The starting design was a 120-residue nanobody modelled against an alginate lyase domain-containing protein from Rhodobacterales.

Target sequence: MLNLSHNANLALAIGSANWILARFAAWDDDRKAWDFVNAVWAEMSEDYACTHYYPPDDEWRGPIRGSIVTAMTILFDALDERGNNPTMADRSTWMDNFAHHVITPIGPYEIWFEQIVRRFERTHSWEAEGWPKPDLFDDRFPQGRVLSPEALDPEIDYRPEAAPDALRRYVDRLRRDGNLFVLDADEVADSQGRRR

Starting nanobody: QVQLQESGGGLVQPGGSLRLSCAASGSIFMIFAMGWYRQAPGKQREQVATILYDGETYYADSVKGRFTISRDNAKNTVYLQMNSLKPEDTAVYYCNAYAFSRSWELEDSWGQGTQVTVSS

Predicted complex (target, then binder):
Amino acid sequence: MLNLSHNANLALAIGSANWILARFAAWDDDRKAWDFVNAVWAEMSEDYACTHYYPPDDEWRGPIRGSIVTAMTILFDALDERGNNPTMADRSTWMDNFAHHVITPIGPYEIWFEQIVRRFERTHSWEAEGWPKPDLFDDRFPQGRVLSPEALDPEIDYRPEAAPDALRRYVDRLRRDGNLFVLDADEVADSQGRRR
Amino acid sequence: QVQLQESGGGLVQPGGSLRLSCAASGSIFMIFAMGWYRQAPGKQREQVATILYDGETYYADSVKGRFTISRDNAKNTVYLQMNSLKPEDTAVYYCNAYAFSRSWELEDSWGQGTQVTVSS
Repeated sequence: MLNLSHNANLALAIGSANWILARFAAWDDDRKAWDFVNAVWAEMSEDYACTHYYPPDDEWRGPIRGSIVTAMTILFDALDERGNNPTMADRSTWMDNFAHHVITPIGPYEIWFEQIVRRFERTHSWEAEGWPKPDLFDDRFPQGRVLSPEALDPEIDYRPEAAPDALRRYVDRLRRDGNLFVLDADEVADSQGRRR
Repeated sequence: QVQLQESGGGLVQPGGSLRLSCAASGSIFMIFAMGWYRQAPGKQREQVATILYDGETYYADSVKGRFTISRDNAKNTVYLQMNSLKPEDTAVYYCNAYAFSRSWELEDSWGQGTQVTVSS
């Protein structure tokens, strides 16, 4: 969504991926997809990052696991999106479009999506973040304030000022619980050294 | 955190009926699927019936036509009506749910199980 910050678009893409994975949860008991999607929140953290997950091709085929890997691929590609550019708005839009193709009935998802977009327009829009209006000659895209997973629950009294602490607690817990896709500072430094 | 509580198991004669219930409680945002699995001694746990949040249902071939799954969304409760029971239906029946908790995590939650015994 072009009027939302980078971080708000990432959060929205994670939420839509959660719905897609939940749509198929009764037929697929491999928790690696869930662990990866949860770990993507670490991309907003200063102390952590999410590692890429490459599912083996021979294990991720067919209408169920193929749909799950499509959602994971959209988020996987989002991990390579850096800095202020509009590409993250495309990722959230592509994830939403894919959700419309695979979720049935679509009504509960559409209600949730609309509620969250309205929330983020009030709290994480360009205006809410104090960012200059778009310029035809300036393609900068605001990173925005960090979000935490409770931002995706439309029934809470959402307080964006609490999100940094909530995000840190959430990612710390994922790390303590053995999530294989959350990298700490030492592991991030090692992975960056391999990019030479 | 989602907790599941089963009830309704017991001893019944062949041809008899039982109705199992499973209530979900805790910090629940949404339940996407609920269902029943069973495990007989020395066997793997097998799916019996599942109901999705859209109302679509799935049954194991061995129970089709005899068992009916239904739900009450207001109570976060699923029911399994078991008719024409056979000795081979004897097992521990486990309730299962896939849900988002209010911490926005998918939980694959299981009940403690309820014994169903079909014996003359």

Numbering is sequential along each chain, not by an antibody scheme. All structures and binding effects described here were computed, not measured.

The nanobody lay across a largely helical surface. Its CDR1 covered target W19, A22 and P154, and its CDR2 met target W27, T104, P105 and P108. CDR3 stretched from target N18, A25 and W34 to L152 and Y170, forming salt bridges with target D153, E155 and R173. Each round made replacements in the best design so far, the template.

In round 1, the F29→H/M30→Y/F32→Y/D54→M variant looked like a far worse binder than the template in the prediction. It could not be placed reliably on the target. The three CDR1 replacements added polar groups at largely nonpolar contacts, but none could be singled out.

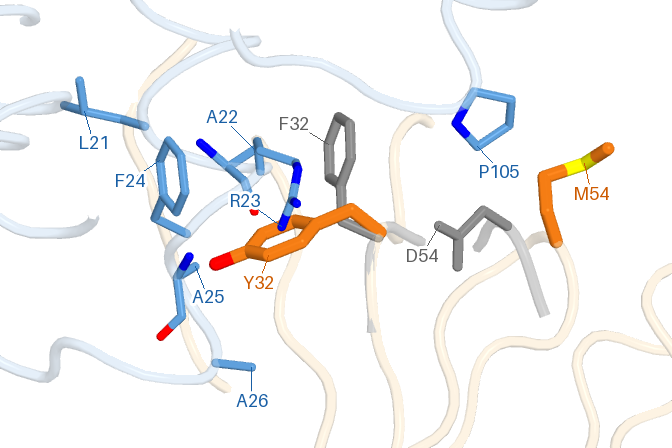
F32→Y and D54→M near target A22, R23 and P105, with the variant laid onto the earlier pose (old side chains gray, new ones orange, target residues blue). Only one of the repeated predictions is pictured each time, with dashes for its possible hydrogen bonds; a bond that most other predictions lack is treated as absent in the text.

Round 2 introduced S103→A/D108→E in CDR3, and predicted affinity rose. Binder D108 had only grazed target R31, whereas the longer glutamate formed a salt bridge with it and rested against target W34. Position 103 stayed peripheral, so the added reach was the likelier cause, though it was not isolated. Both replacements entered the template.

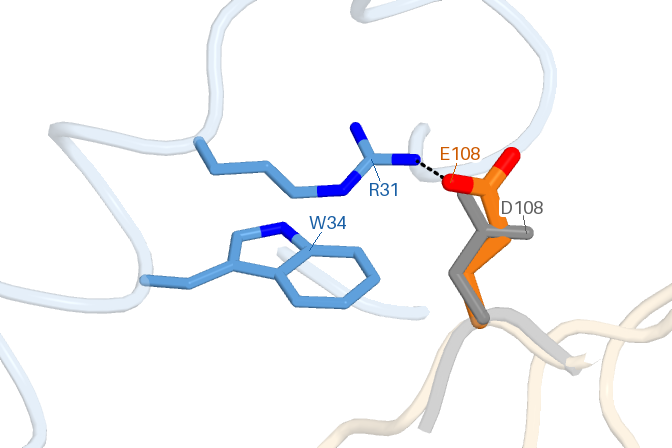
D108→E beside target R31 and W34.

In round 3, M30→F shifted modelled binding favorably and was carried forward. The methionine had touched target W19, and the phenylalanine also reached target P108. A ring fitted between tryptophan and proline plausibly outweighed the accompanying loss of binder R102's salt bridges and Y53's hydrogen bond. Binder W104 also gained a backbone hydrogen bond to target N18.

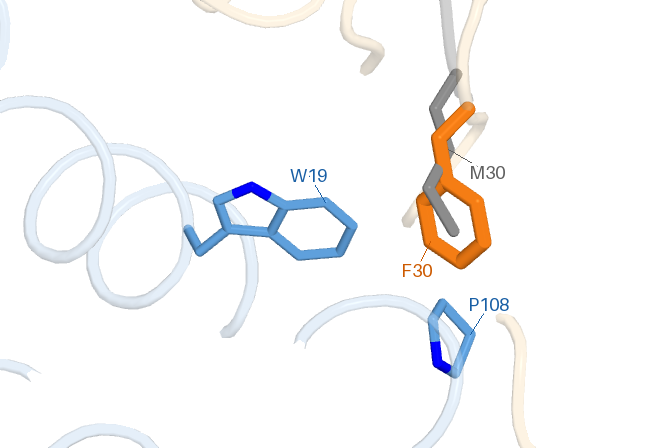
M30→F with target W19 and P108.

The Y53→D variant of round 4 was predicted to bind far worse. The CDR2 tyrosine had lain against target P105, while the aspartate made no lasting contact. A short, charged side chain was probably a poor substitute for a ring beside proline.

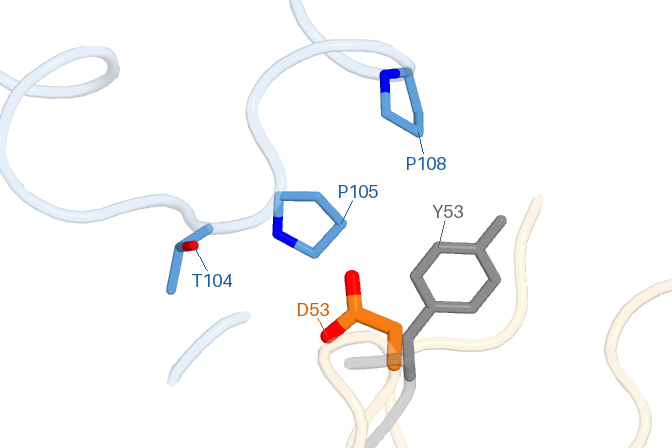
Y53→D near target T104, P105 and P108.

Round 5 made the CDR2 replacement Y58→K, and computed affinity fell. The lysine reached target W27, which the tyrosine no longer held steadily. Binder F29 lost target E155 and binder W104 its bond to target N18, but other contacts formed, leaving no clear explanation.

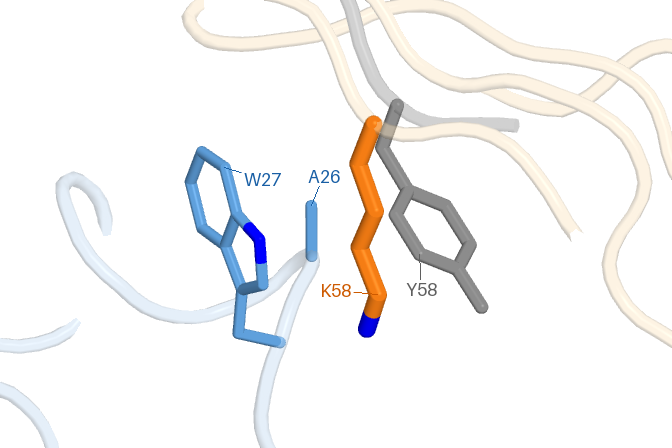
Y58→K near target A26 and W27.

In round 6, F32→Y/L106→V/E108→W moved predicted binding unfavorably. The pose shifted, binder Y32 traded target W19 for R23, and binder V106 lost target L21. The tryptophan at 108 found no stable partner and gave up the bridge to target R31. Any of these losses could have contributed.

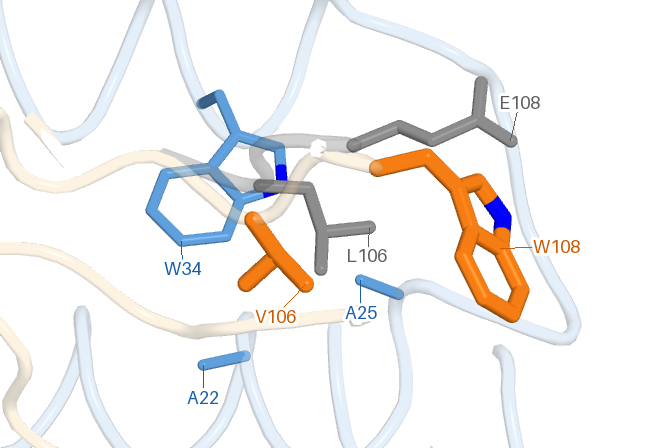
L106→V and E108→W near target A22, A25 and W34, with the old binder laid onto the new pose.

Round 7's F29→Y/Y53→N/Y98→K/L106→R variant was modelled as a worse binder. In a shifted pose, binder Y29 hydrogen-bonded to target W112 and the backbone of L152. However, binder K98 lost the tyrosine's hold on target A25, A26 and W34, and binder N53 and R106 made only glancing contacts. Polar side chains appeared ill suited to these nonpolar patches.

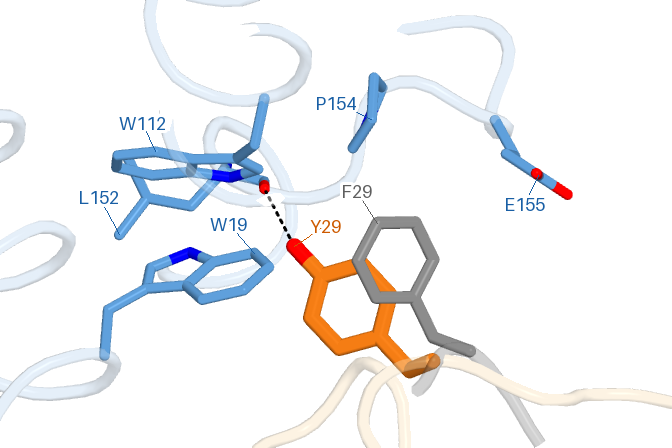
F29→Y among target W112, L152, P154 and E155.

With F32→V/A103→V/W104→V/L106→V in round 8, expected affinity fell sharply, and no dependable pose emerged. The original residues had covered target W19, A22, W34 and the stretch around L152. Valine is short and branches near the backbone, so it may have fitted poorly at one or more of these sites.

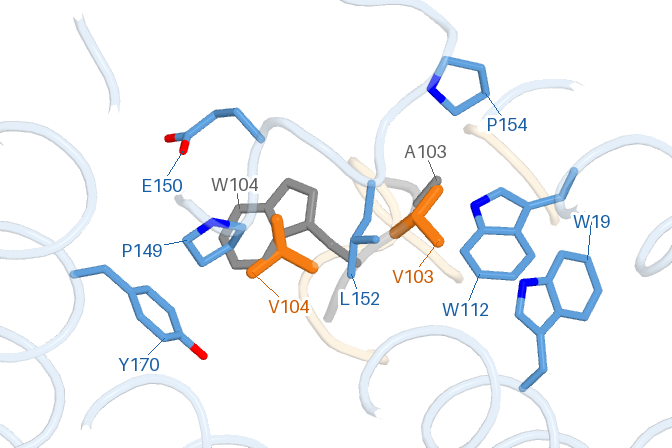
W104→V and A103→V near target W112, P149, E150 and L152.

In round 9, F32→T/F100→Y/L106→F shifted computed binding very unfavorably. All three original side chains had converged on target A22, and the variant's placement was uncertain. Changing size and polarity together around this small residue may have spoiled a close fit.

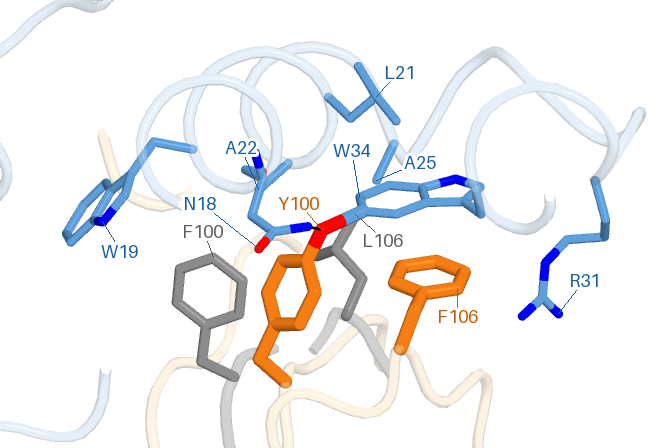
F100→Y and L106→F around target W19, L21, A22 and W34.

Round 10's L106→V variant was predicted to be a worse binder. The CDR3 leucine had touched target L21, A22 and W34, while valine kept only the latter two. This suggested that leucine's length and shape mattered for filling the hydrophobic site.

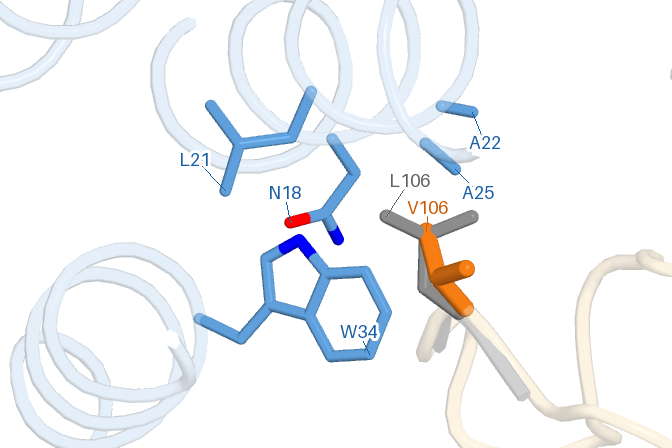
L106→V beside target L21, A22 and W34.

Round 11 introduced W104→V/L106→M, and modelled affinity dropped steeply. Binder V104 lost the backbone bond to target N18 and the contacts with target P149 and E150. Binder M106, like valine before it, missed target L21. The two effects could not be separated.

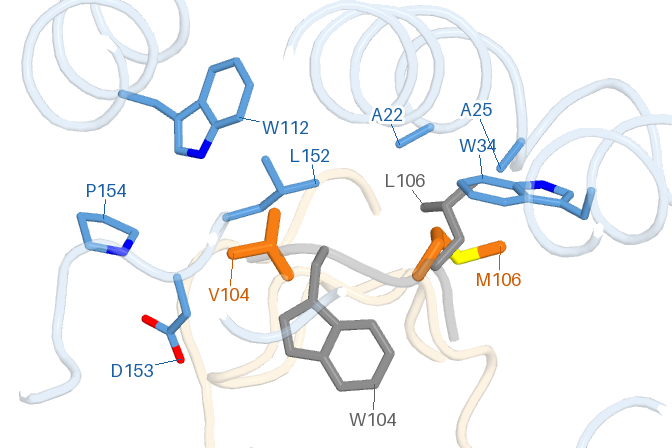
W104→V and L106→M near target A22, W34, L152 and D153.

In round 12, F32→L had a strongly unfavorable effect on predicted binding. The CDR1 phenylalanine had rested on target W19 and A22, and the leucine variant yielded no trustworthy pose. Hydrophobicity alone was apparently insufficient here in this template.

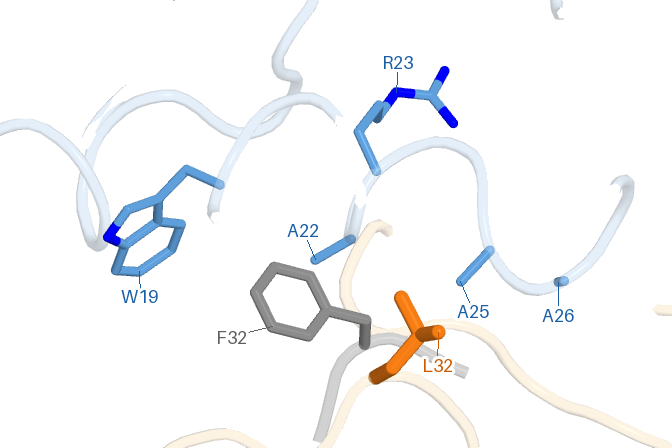
F32→L near target W19, A22 and R23.

Round 13's F29→L/F100→I/W104→A variant looked like a better binder in the model and became the template. Binder L29 gained target W19 while keeping W112 and P154, and binder I100 preserved the phenylalanine's contacts. Binder A104 still touched target L152 and, unlike valine, kept the backbone bond to target N18. The large indole was therefore dispensable in this combination, perhaps because alanine let the loop sit close.

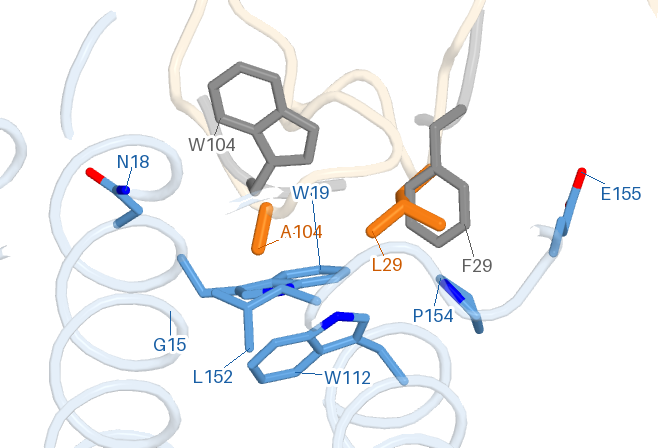
W104→A and F29→L among target N18, W19, W112, L152 and P154.

Round 14 brought I28→V/F32→A/D54→G/Y58→K, and computed affinity rose, so all four were retained. Binder A32 touched only target A22, giving up W19, R23 and I103. Binder V28 made no steady contact, and G54 brushed target P105. Binder K58 and T50 now met target W27, and binder Y53 reached target P108, while binder L29 moved from its earlier partners to target D153. Smaller side chains may have let CDR2 settle closer. Since Y58→K alone and other changes at 32 had fared poorly, context probably mattered.

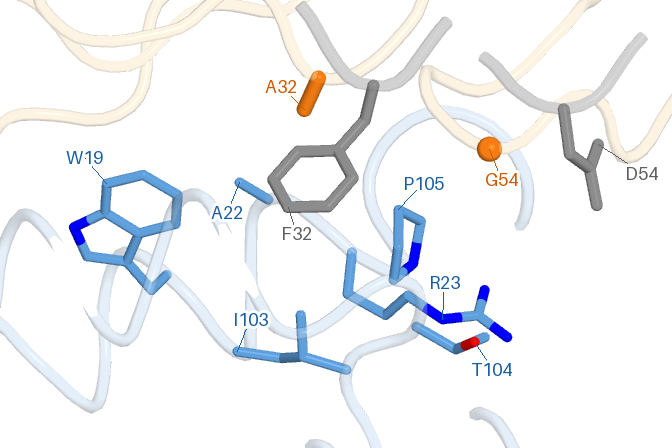
F32→A and D54→G near target W19, A22, R23 and P105.

In round 15, T50→S/L52→N/Y98→D shifted expected binding unfavorably. Binder S50 lost target W27, although N52 kept it. Binder D98 gained a salt bridge to target R31 but lost target A26. The new charge pair apparently did not repay the reduced nonpolar coverage.

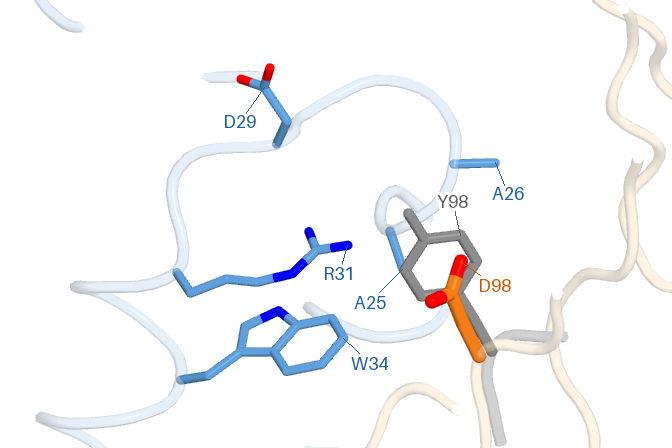
Y98→D near target A25, A26, R31 and W34.

Round 16's E108→Q variant was predicted to bind about as well as the template, which was left unchanged. The glutamate had bridged to target R31 but lay near the like-charged target D29. Glutamine hydrogen-bonded to that arginine and touched target W34. Relief of repulsion may have offset the lost bridge.

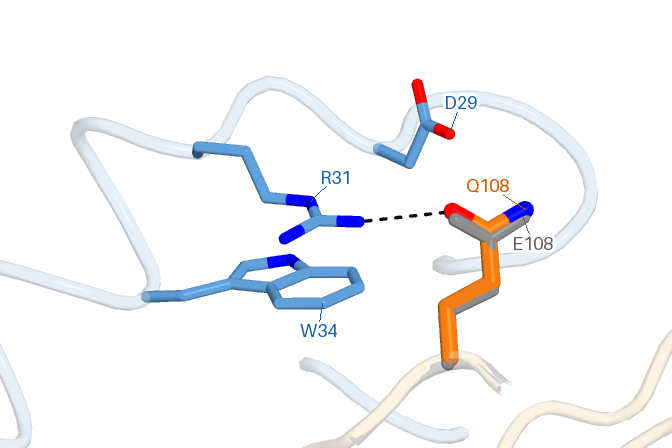
E108→Q with target D29, R31 and W34.

With L29→R/Y98→H/A103→G/E108→M in round 17, modelled affinity fell greatly. Binder H98 kept only target A25, M108 lost target R31, R29 merely skimmed target P154, and G103 stayed peripheral. Binder E105 also lost its hydrogen bonds to target N38 and Y170, suggesting a broad loosening of CDR3.

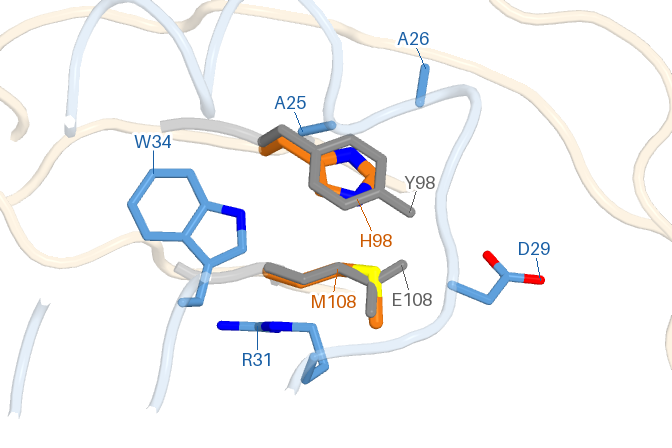
Y98→H and E108→M near target A25, A26, R31 and W34.

In round 18, G54→R/Y98→D/E108→M moved predicted binding very unfavorably. The nanobody took a different pose, with binder R54 engaging target D96, N97 and H100, binder D98 against target W94, and binder M108 unpaired. These contacts seemingly could not replace the original site.

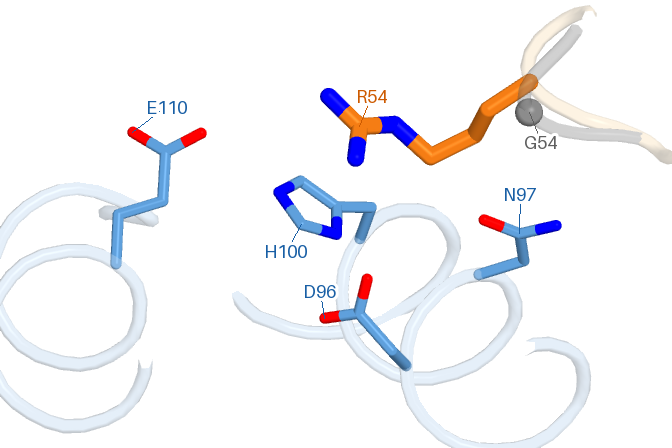
G54→R near target D96, N97 and H100, with the old binder laid onto the new pose.

The best design came from round 14 and was predicted to bind far better than the start, with a confidently modelled interface. It carried I28→V/F29→L/M30→F/F32→A/D54→G/Y58→K/F100→I/S103→A/W104→A/D108→E.

Final sequence: QVQLQESGGGLVQPGGSLRLSCAASGSVLFIAAMGWYRQAPGKQREQVATILYGGETKYADSVKGRFTISRDNAKNTVYLQMNSLKPEDTAVYYCNAYAISRAAELEESWGQGTQVTVSS

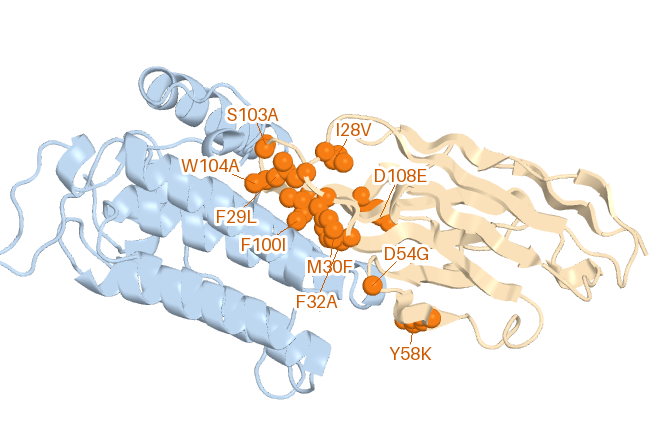
The whole final complex, with the target pale blue, the binder pale orange and side chains that differ from the start as orange spheres.

The predictions favored close nonpolar coverage of the target's helical face. Single replacements supported binder F30 against target W19 and P108, binder Y53 against target P105, and binder L106 against target L21, A22 and W34. Binder Y98 covered target A25, A26 and W34, and every variant replacing it fared worse, though always with other changes present. Binder I100 met target W19 and A22, while binder T50, L52 and K58 surrounded target W27. Alanine suited binder positions 32 and 104 in combination, whereas valine appeared there only in poorer variants.

Around this core, the models favored a long polar side chain, glutamate or glutamine, at binder 108 to reach target R31. The final design also paired binder E105 with target N38, Y170 and R173, binder R102 with target D153, and binder E56 with target R23, although those positions were never varied. The predictions argued against small polar or charged residues at 53 and 98, shortening 106, nonpolar residues at 108, and trading a fitted hydrophobic contact for a new salt bridge.